Researcher: The target is a DUF1795 domain-containing protein from Planctomycetia.

Target sequence: MQRFTILLFVFVAGCREQPGAPTAATPQVERVDEVVGTEGHSANGPQLSEAIVGGIVLKPNVVIDGKLSLLLPEDFSEMDEERLKLKYPNELRPTLVYTNESAAINVAINHTTKRMRRSEIDAFHKQMEGTYRKFHPTATWFHSGVVDIDGRDWIKLDLRTPASDTEIRNIMVGTSVDGRLLLVSFNVTMQLEDQWLEAAETIIQSLRVRD

Starting minibinder: MPPPLTEKEKKAAEKVKQILINQAINYLMGLVPGPNALDIDKFADALGLTEEERERLKAVKEEYKERLR

A model of the two together, with the target as the first chain:
Amino acid sequence: MQRFTILLFVFVAGCREQPGAPTAATPQVERVDEVVGTEGHSANGPQLSEAIVGGIVLKPNVVIDGKLSLLLPEDFSEMDEERLKLKYPNELRPTLVYTNESAAINVAINHTTKRMRRSEIDAFHKQMEGTYRKFHPTATWFHSGVVDIDGRDWIKLDLRTPASDTEIRNIMVGTSVDGRLLLVSFNVTMQLEDQWLEAAETIIQSLRVRD
Amino acid sequence: MPPPLTEKEKKAAEKVKQILINQAINYLMGLVPGPNALDIDKFADALGLTEEERERLKAVKEEYKERLR
Repeated sequence: MQRFTILLFVFVAGCREQPGAPTAATPQVERVDEVVGTEGHSANGPQLSEAIVGGIVLKPNVVIDGKLSLLLPEDFSEMDEERLKLKYPNELRPTLVYTNESAAINVAINHTTKRMRRSEIDAFHKQMEGTYRKFHPTATWFHSGVVDIDGRDWIKLDLRTPASDTEIRNIMVGTSVDGRLLLVSFNVTMQLEDQWLEAAETIIQSLRVRD
Repeated sequence: MPPPLTEKEKKAAEKVKQILINQAINYLMGLVPGPNALDIDKFADALGLTEEERERLKAVKEEYKERLR
């Protein structure tokens, strides 16, 4: 395999590209509107329901000892510890990474040891944006700010960064859980961005914290 | 003067540079205790690099660390 992009969990897109069937090779079944098992009017409403977005089946998952739930693609699998150590040697490792077979698309979750209270979210957003602009001066930015997801403030950075022979679209969000920074990032190679962007936003908007 | 990097070596060097950038970001964010923790030997083993390729990659790492200071 000759093209390698390392998708690193914390705040930078970089992933070793792996051979695999891209989801674009999956037969396109008749377009299906979102399938909703519950009414979505409440900020702290019922459990998440399955959805189909852009031909991608998203299913509820509960992680971080019950503290976080989100929708994830049904065909994603969790990286095992050996693969995490290879991808994140001698550095901060995400708590969980869910990835497609080729690792071209990742959802990384890290409940870090960094103390951050909810009152500090605005200051940390400025620090995050400034740091990423310093080290990725050529990135294309789509969003930087604090957004509401299910009644909770989250930092959101949405940017495309250069990598090897391609670019990576990164949607990274962060909030305080138990006084520590929780980070969730969705990463996808530019070649798959158009197919996956709607699903990525749905995954991010599905985040629910139970602390 | 060592020979120019092969295409395989250029790709490995770009990955090393990206890892170092991420480590610097994570350090400045207070998420890791120190910068430049990348073990080139473990990284080279994962990529199946020869001993010669591994030594050239170590030189790339050291050069790029200076640029990030």

Modeller: All structures and binding effects here are computed predictions, not laboratory measurements.

Researcher: What does Met29→Phe do in the binder's first helix?

Modeller: Met29 rests against target Phe124, Gln127, Met128 and Thr131, and its backbone hydrogen-bonds to target Lys114. The substitution is predicted to weaken binding. No reliable placement emerges, perhaps because a rigid ring fits this patch poorly. The starting design remains the template, the best so far, on which each step builds.

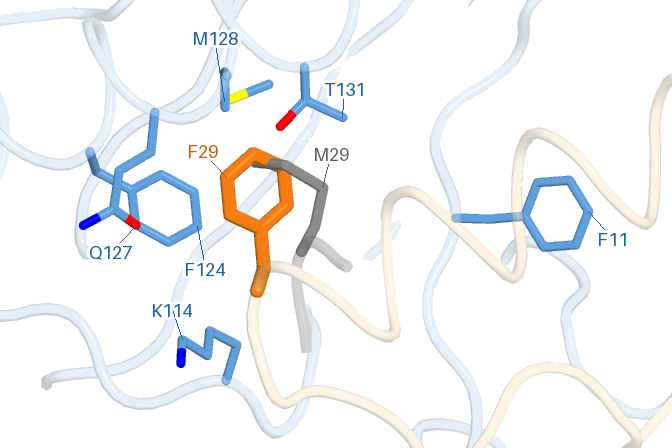
Met29→Phe, with the old side chain gray, the new one orange and target residues, including Phe124 and Met128, blue. Dashes in these pictures mark polar contacts in a single prediction; the text goes by what most predictions agree on, which may be fewer bonds.

Researcher: And Met29→Leu, starting from the same contacts?

Modeller: This variant is expected to be a stronger binder and becomes the template. The binder shifts, but Leu29 keeps all those partners. Leucine is hydrophobic and less flexible than methionine, so it may fill the site while giving up less freedom of motion.

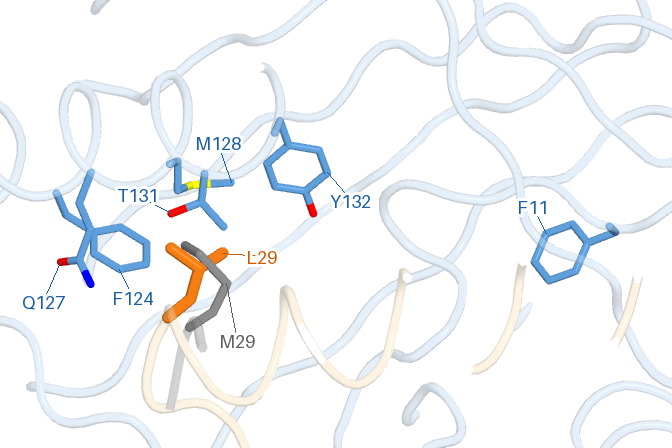
Met29→Leu with target Phe124, Gln127, Met128 and Thr131.

Researcher: What about Leu31→Tyr, in the loop after that helix?

Modeller: Leu31 lies against target Lys114. Tyrosine is predicted to weaken binding greatly, so leucine stays. The complex becomes too uncertain to assign contacts; the larger, polar-tipped ring may be hard to accommodate.

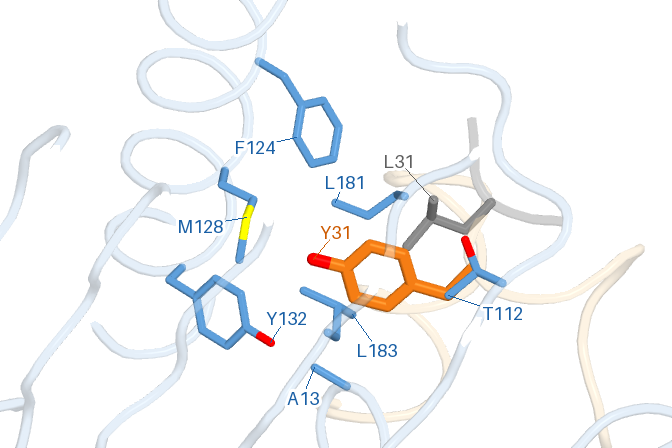
Leu31→Tyr with target Thr112, Phe124, Leu181 and Leu183.

Researcher: Further along the loop, how does Leu38→Glu fare?

Modeller: Leu38 only grazes target Asn90. The variant is expected to be a much weaker binder and is dropped. It has no dependable docking position, and so light an original contact does not explain so large an effect.

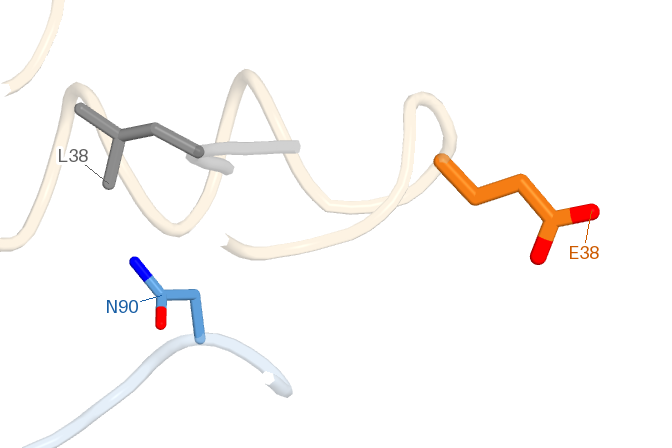
Leu38→Glu overlaid on the template's pose, with target Asn90.

Researcher: What happens with Ala46→Arg in the binder's second helix?

Modeller: Ala46 has no consistent contact with the target. Predicted binding is about the same, so the template stands. In a shifted pose, Arg46 reaches target Phe4, Leu86 and Lys87 and hydrogen-bonds to the Leu86 backbone. Those gains may be offset by the positive charge of Lys87 nearby, and by binder Ile21 losing target Phe135.

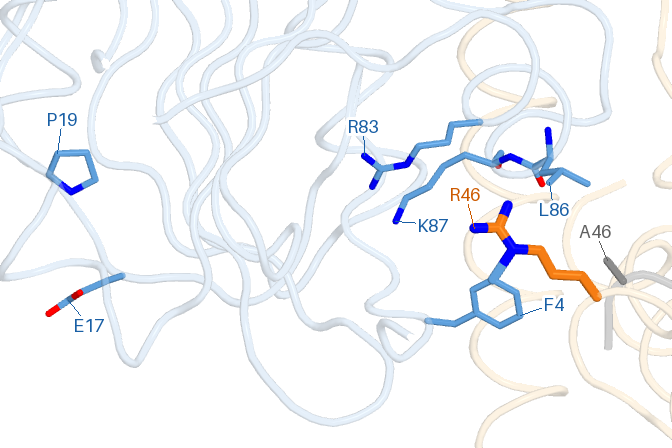
Ala46→Arg with target Phe4, Leu86 and Lys87.

Researcher: Back in the first helix, what does Ile25→Thr do?

Modeller: Ile25 nestles against target Thr131, Tyr132 and Phe135. This step is predicted to weaken binding sharply and is not kept. The binder cannot be placed reliably. A smaller, more polar side chain probably covers that aromatic surface poorly.

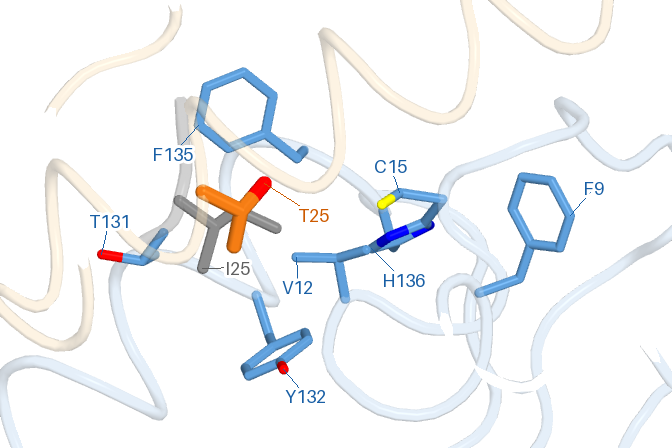
Ile25→Thr with target Thr131, Tyr132 and Phe135.

Researcher: And Gln23→Gly with Ala24→Gly, in the same helix?

Modeller: Gln23 brushes target Asn90, while Ala24 sits on target Phe135. The double variant is expected to be a far weaker binder and is set aside. Its position on the target is unresolved. Adjacent glycines could loosen the helix as well as remove packing, though neither substitution can be blamed individually.

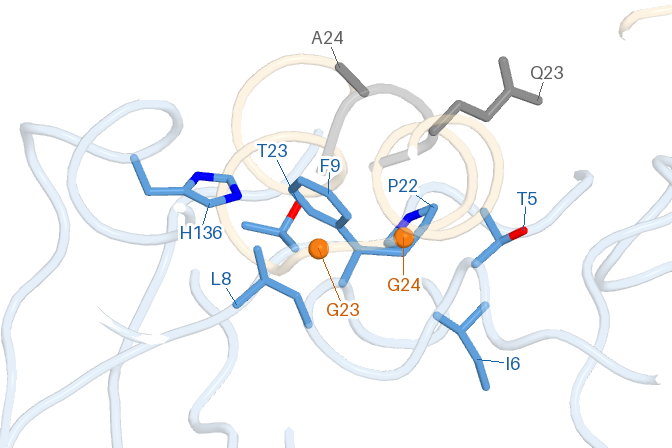
Gln23→Gly and Ala24→Gly overlaid on the template's pose, with target Ile6, Leu8, Phe9 and His136.

Researcher: How does Leu28→Lys, a turn further on, compare?

Modeller: Leu28 touches target Thr131 and Phe135, and its backbone hydrogen-bonds to target Gln127. Lysine is predicted to strengthen binding and enters the template. The pose moves, and Lys28 keeps the hydrogen bond and Thr131, while both it and binder Ile21 lose Phe135. The contacts do not explain the gain, although lysine may suit a partly exposed position, packing with its stem while its charge stays in water.

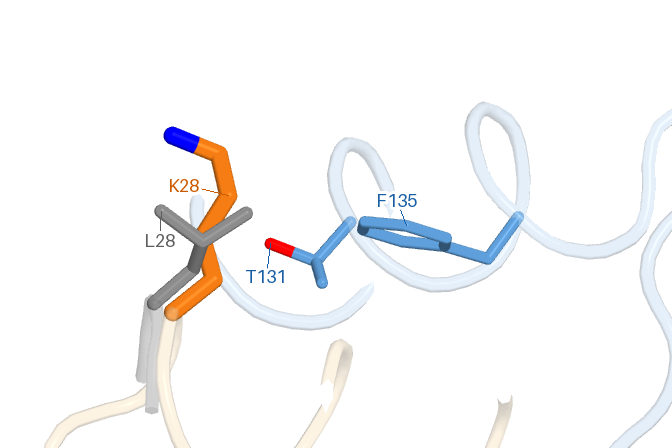
Leu28→Lys with target Thr131 and Phe135.

Researcher: What about Glu14→Asp, earlier in that helix?

Modeller: Glu14 meets target Ser164. Predicted binding hardly changes, and the template keeps glutamate. Asp14 also reaches Ser164, suggesting that either acidic side chain is long enough.

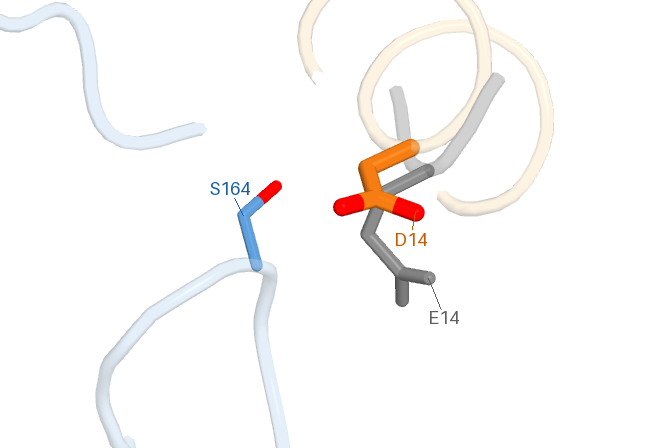
Glu14→Asp with target Ser164.

Researcher: What comes of pairing Ile25→Leu with Val32→Tyr?

Modeller: Ile25 contacts target Thr131, Tyr132 and Phe135, and Val32, in the binder's loop, contacts target Leu92. Together they are predicted to weaken binding, so neither is retained. Leu25 loses Thr131, Tyr32 stays on Leu92, and binder Leu31 picks up target Thr112. Isoleucine's branching may fit better, but this step cannot separate that from the added bulk of tyrosine.

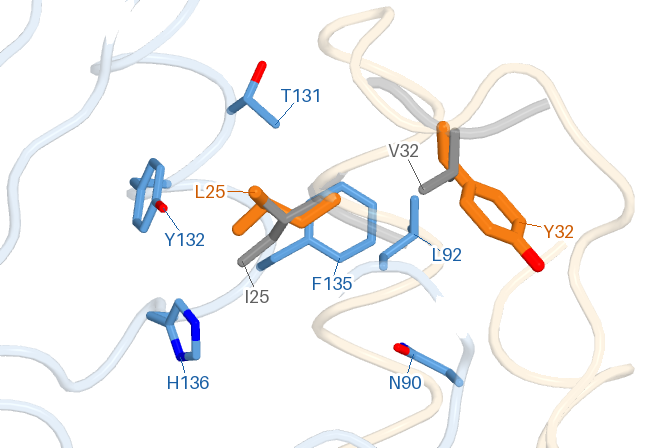
Ile25→Leu and Val32→Tyr with target Leu92, Thr131, Tyr132 and Phe135.

Researcher: And Ala37→Tyr in the loop, with Leu47→His in the second helix?

Modeller: Neither original residue touches the target consistently. The variant is expected to be a stronger binder, and both substitutions join the template. The new residues form no lasting target contacts either, so the cause is unclear. The binder does shift, which could reflect an indirect effect of either substitution on its shape.

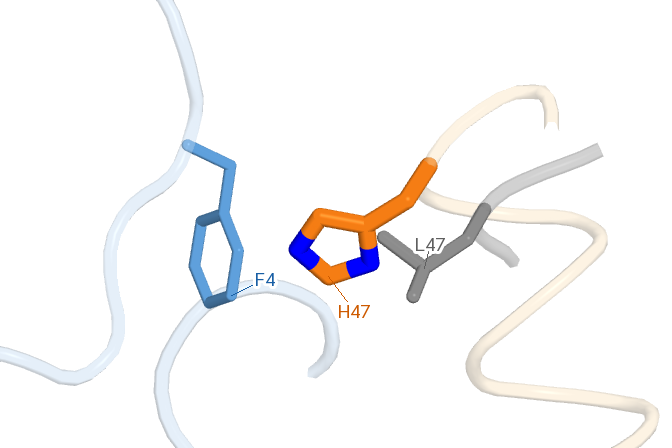
Leu47→His with target Phe4.

Researcher: How about Leu29→Ser together with Leu38→Lys?

Modeller: Leu29 occupies the target patch of Phe124, Gln127, Met128 and Thr131, and Leu38 now leans on target Pro89. The pair is predicted to weaken binding severely and is discarded. No trustworthy arrangement appears. Losing hydrophobic packing is a plausible cause, but either position could be responsible, especially as a charge at position 38 was already unfavorable alone.

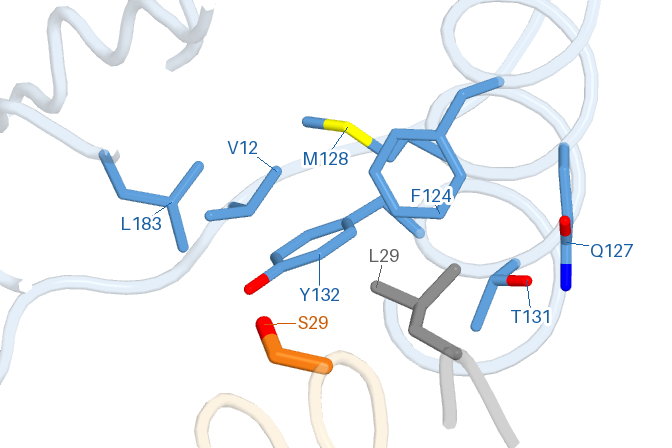
Leu29→Ser overlaid on the template's pose, with target Phe124, Gln127, Met128 and Thr131.

Researcher: What does Gln23→Glu do?

Modeller: Gln23 has only a glancing contact with target Asn90. Binding is expected to stay roughly level, leaving the template unchanged. With the binder repositioned, Glu23 hydrogen-bonds to Asn90. Such a bond may add little because it replaces bonds to water.

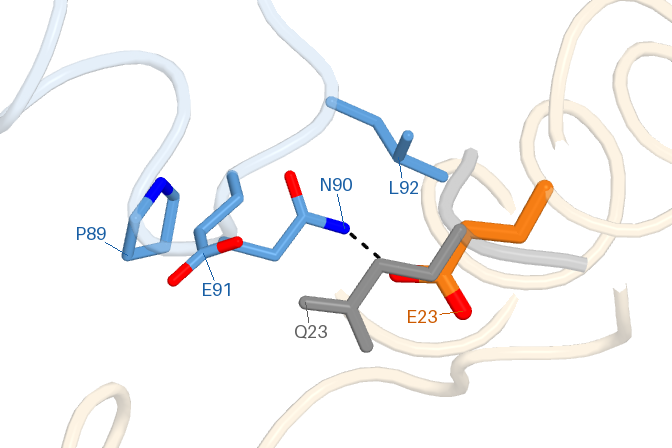
Gln23→Glu with target Pro89, Asn90, Glu91 and Leu92.

Researcher: Returning to the loop, what about Leu31→His?

Modeller: In this template, Leu31 touches target Leu92 and Lys114. Histidine is predicted to weaken binding and is not adopted. It keeps both partners in a shifted pose, but its polar ring probably matches their hydrocarbon portions less well.

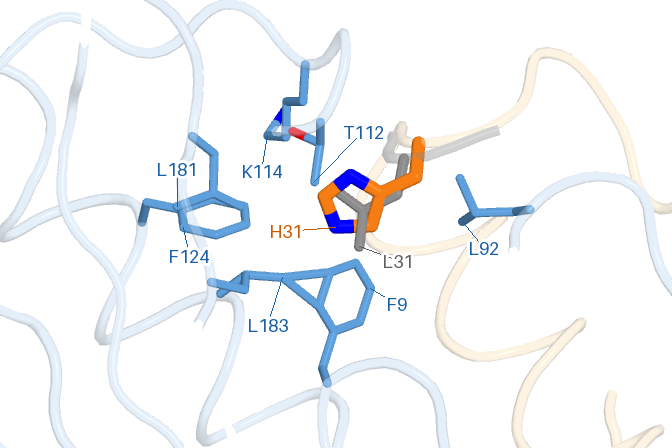
Leu31→His with target Leu92, Thr112 and Lys114.

Researcher: And Leu31→Ala, from those same contacts?

Modeller: That variant is also expected to be a weaker binder, so Leu31 remains. The pose changes, and alanine merely skims target Thr113 and Lys114. Taken with tyrosine and histidine, this suggests a preference for a nonaromatic, hydrophobic side chain with enough reach.

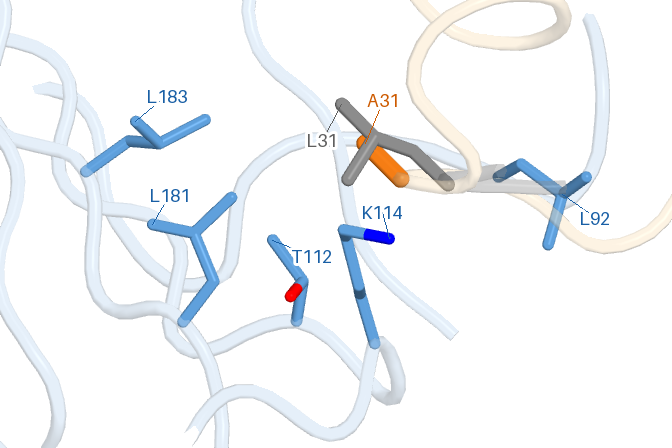
Leu31→Ala with target Leu92, Thr112 and Lys114.

Researcher: What if Glu14→Asp is combined with Glu52→Lys in the binder's third helix?

Modeller: Glu14 rests on target Ser164, while Glu52 has no regular target partner. Predicted binding is essentially unchanged, and neither substitution carries forward. Although the binder moves, Asp14 retains Ser164. Lys52 forms no persistent target contact, which may be why reversing the charge is tolerated.

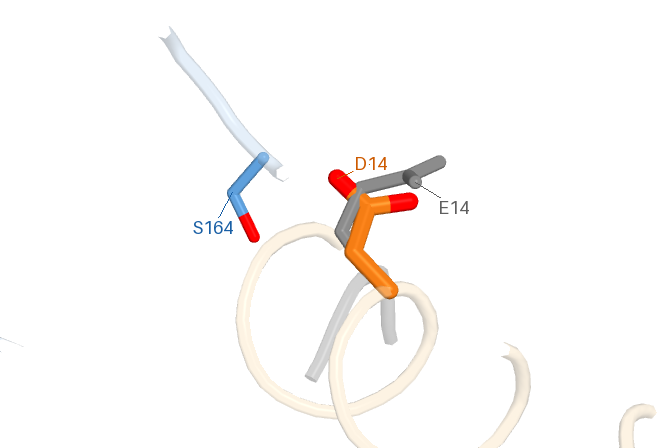
Glu14→Asp with target Ser164.

Researcher: How do Lys15→Asn and Ala24→Thr fare together in the first helix?

Modeller: Lys15 just reaches target Ser164, and Ala24 lies against target Phe135. This step is predicted to strengthen binding and gives the new template. Asn15 contacts target Leu7, and Thr24 keeps Phe135. As the pose adjusts, binder Lys11 gains a backbone hydrogen bond to Ser164, and binder Ile21 regains Phe135. Binder Lys28 leaves target Thr131 but also escapes the like charge of target Lys134. The benefit may come from this broader reseating, and cannot be assigned to either substitution alone.

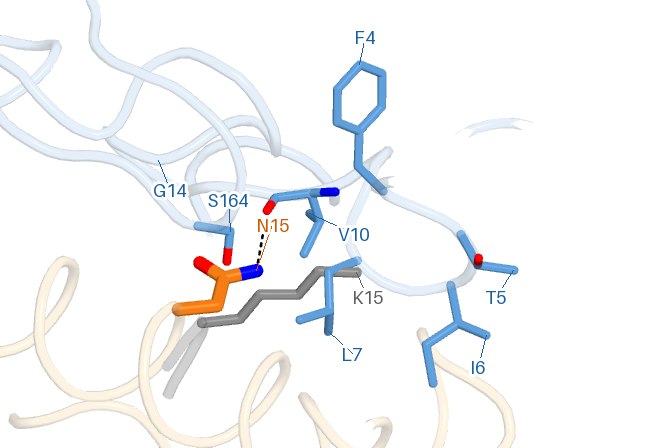
Lys15→Asn with target Phe4, Leu7, Val10 and Ser164.

Researcher: Which design ranks highest overall?

Modeller: That template, which is expected to be a far stronger binder than the start. It carries Lys15→Asn, Ala24→Thr, Leu28→Lys, Met29→Leu, Ala37→Tyr and Leu47→His.

Its sequence: MPPPLTEKEKKAAENVKQILINQTINYKLGLVPGPNYLDIDKFADAHGLTEEERERLKAVKEEYKERLR

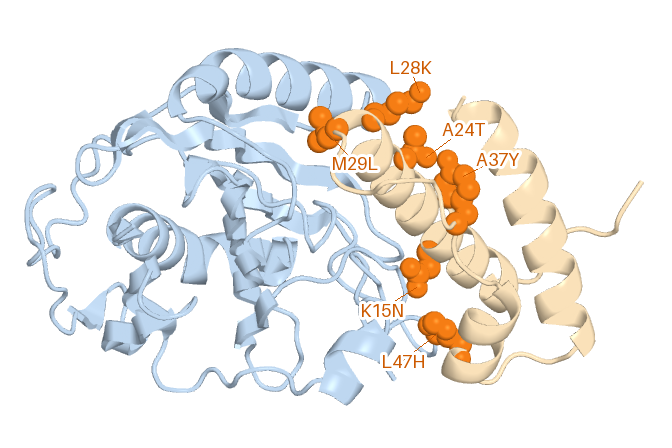
The whole final complex, with the target pale blue, the binder pale orange and side chains that differ from the start as orange spheres.

Researcher: So what does this target want from a binder?

Modeller: The predictions favor a binder helix laid against the target's helical surface from Phe124 to Phe135. In the confidently modelled final interface, binder Leu29 covers target Phe124, Gln127, Met128 and Thr131, and leucine is preferred there to methionine or phenylalanine. Binder Ile25 covers target Thr131, Tyr132 and Phe135, where hydrophobic isoleucine is strongly favored over threonine. Binder Ile21, Thr24, Lys28 and Leu68 also gather around Phe135, with lysine preferred to leucine at position 28. The backbones of binder residues 28 and 29 hydrogen-bond to target Gln127 and Lys114, respectively.

In the binder's loop, the predictions favor leucine at position 31, against target Lys114, over the rings or the short side chain tried. Binder Asn26 and Val32 meet target Leu92, and binder Asn36 hydrogen-bonds to target Glu91. Tyr37 with His47, and Asn15 with Thr24, are supported only as pairs.

The predictions argue against glutamate at binder position 38, paired glycines at 23 and 24, Ser29 with Lys38, and Leu25 with Tyr32. Extra peripheral hydrogen bonds, like those from binder Arg46 or Glu23, bring no clear predicted gain, so preserving the hydrophobic fit at positions 25, 29 and 31 comes first.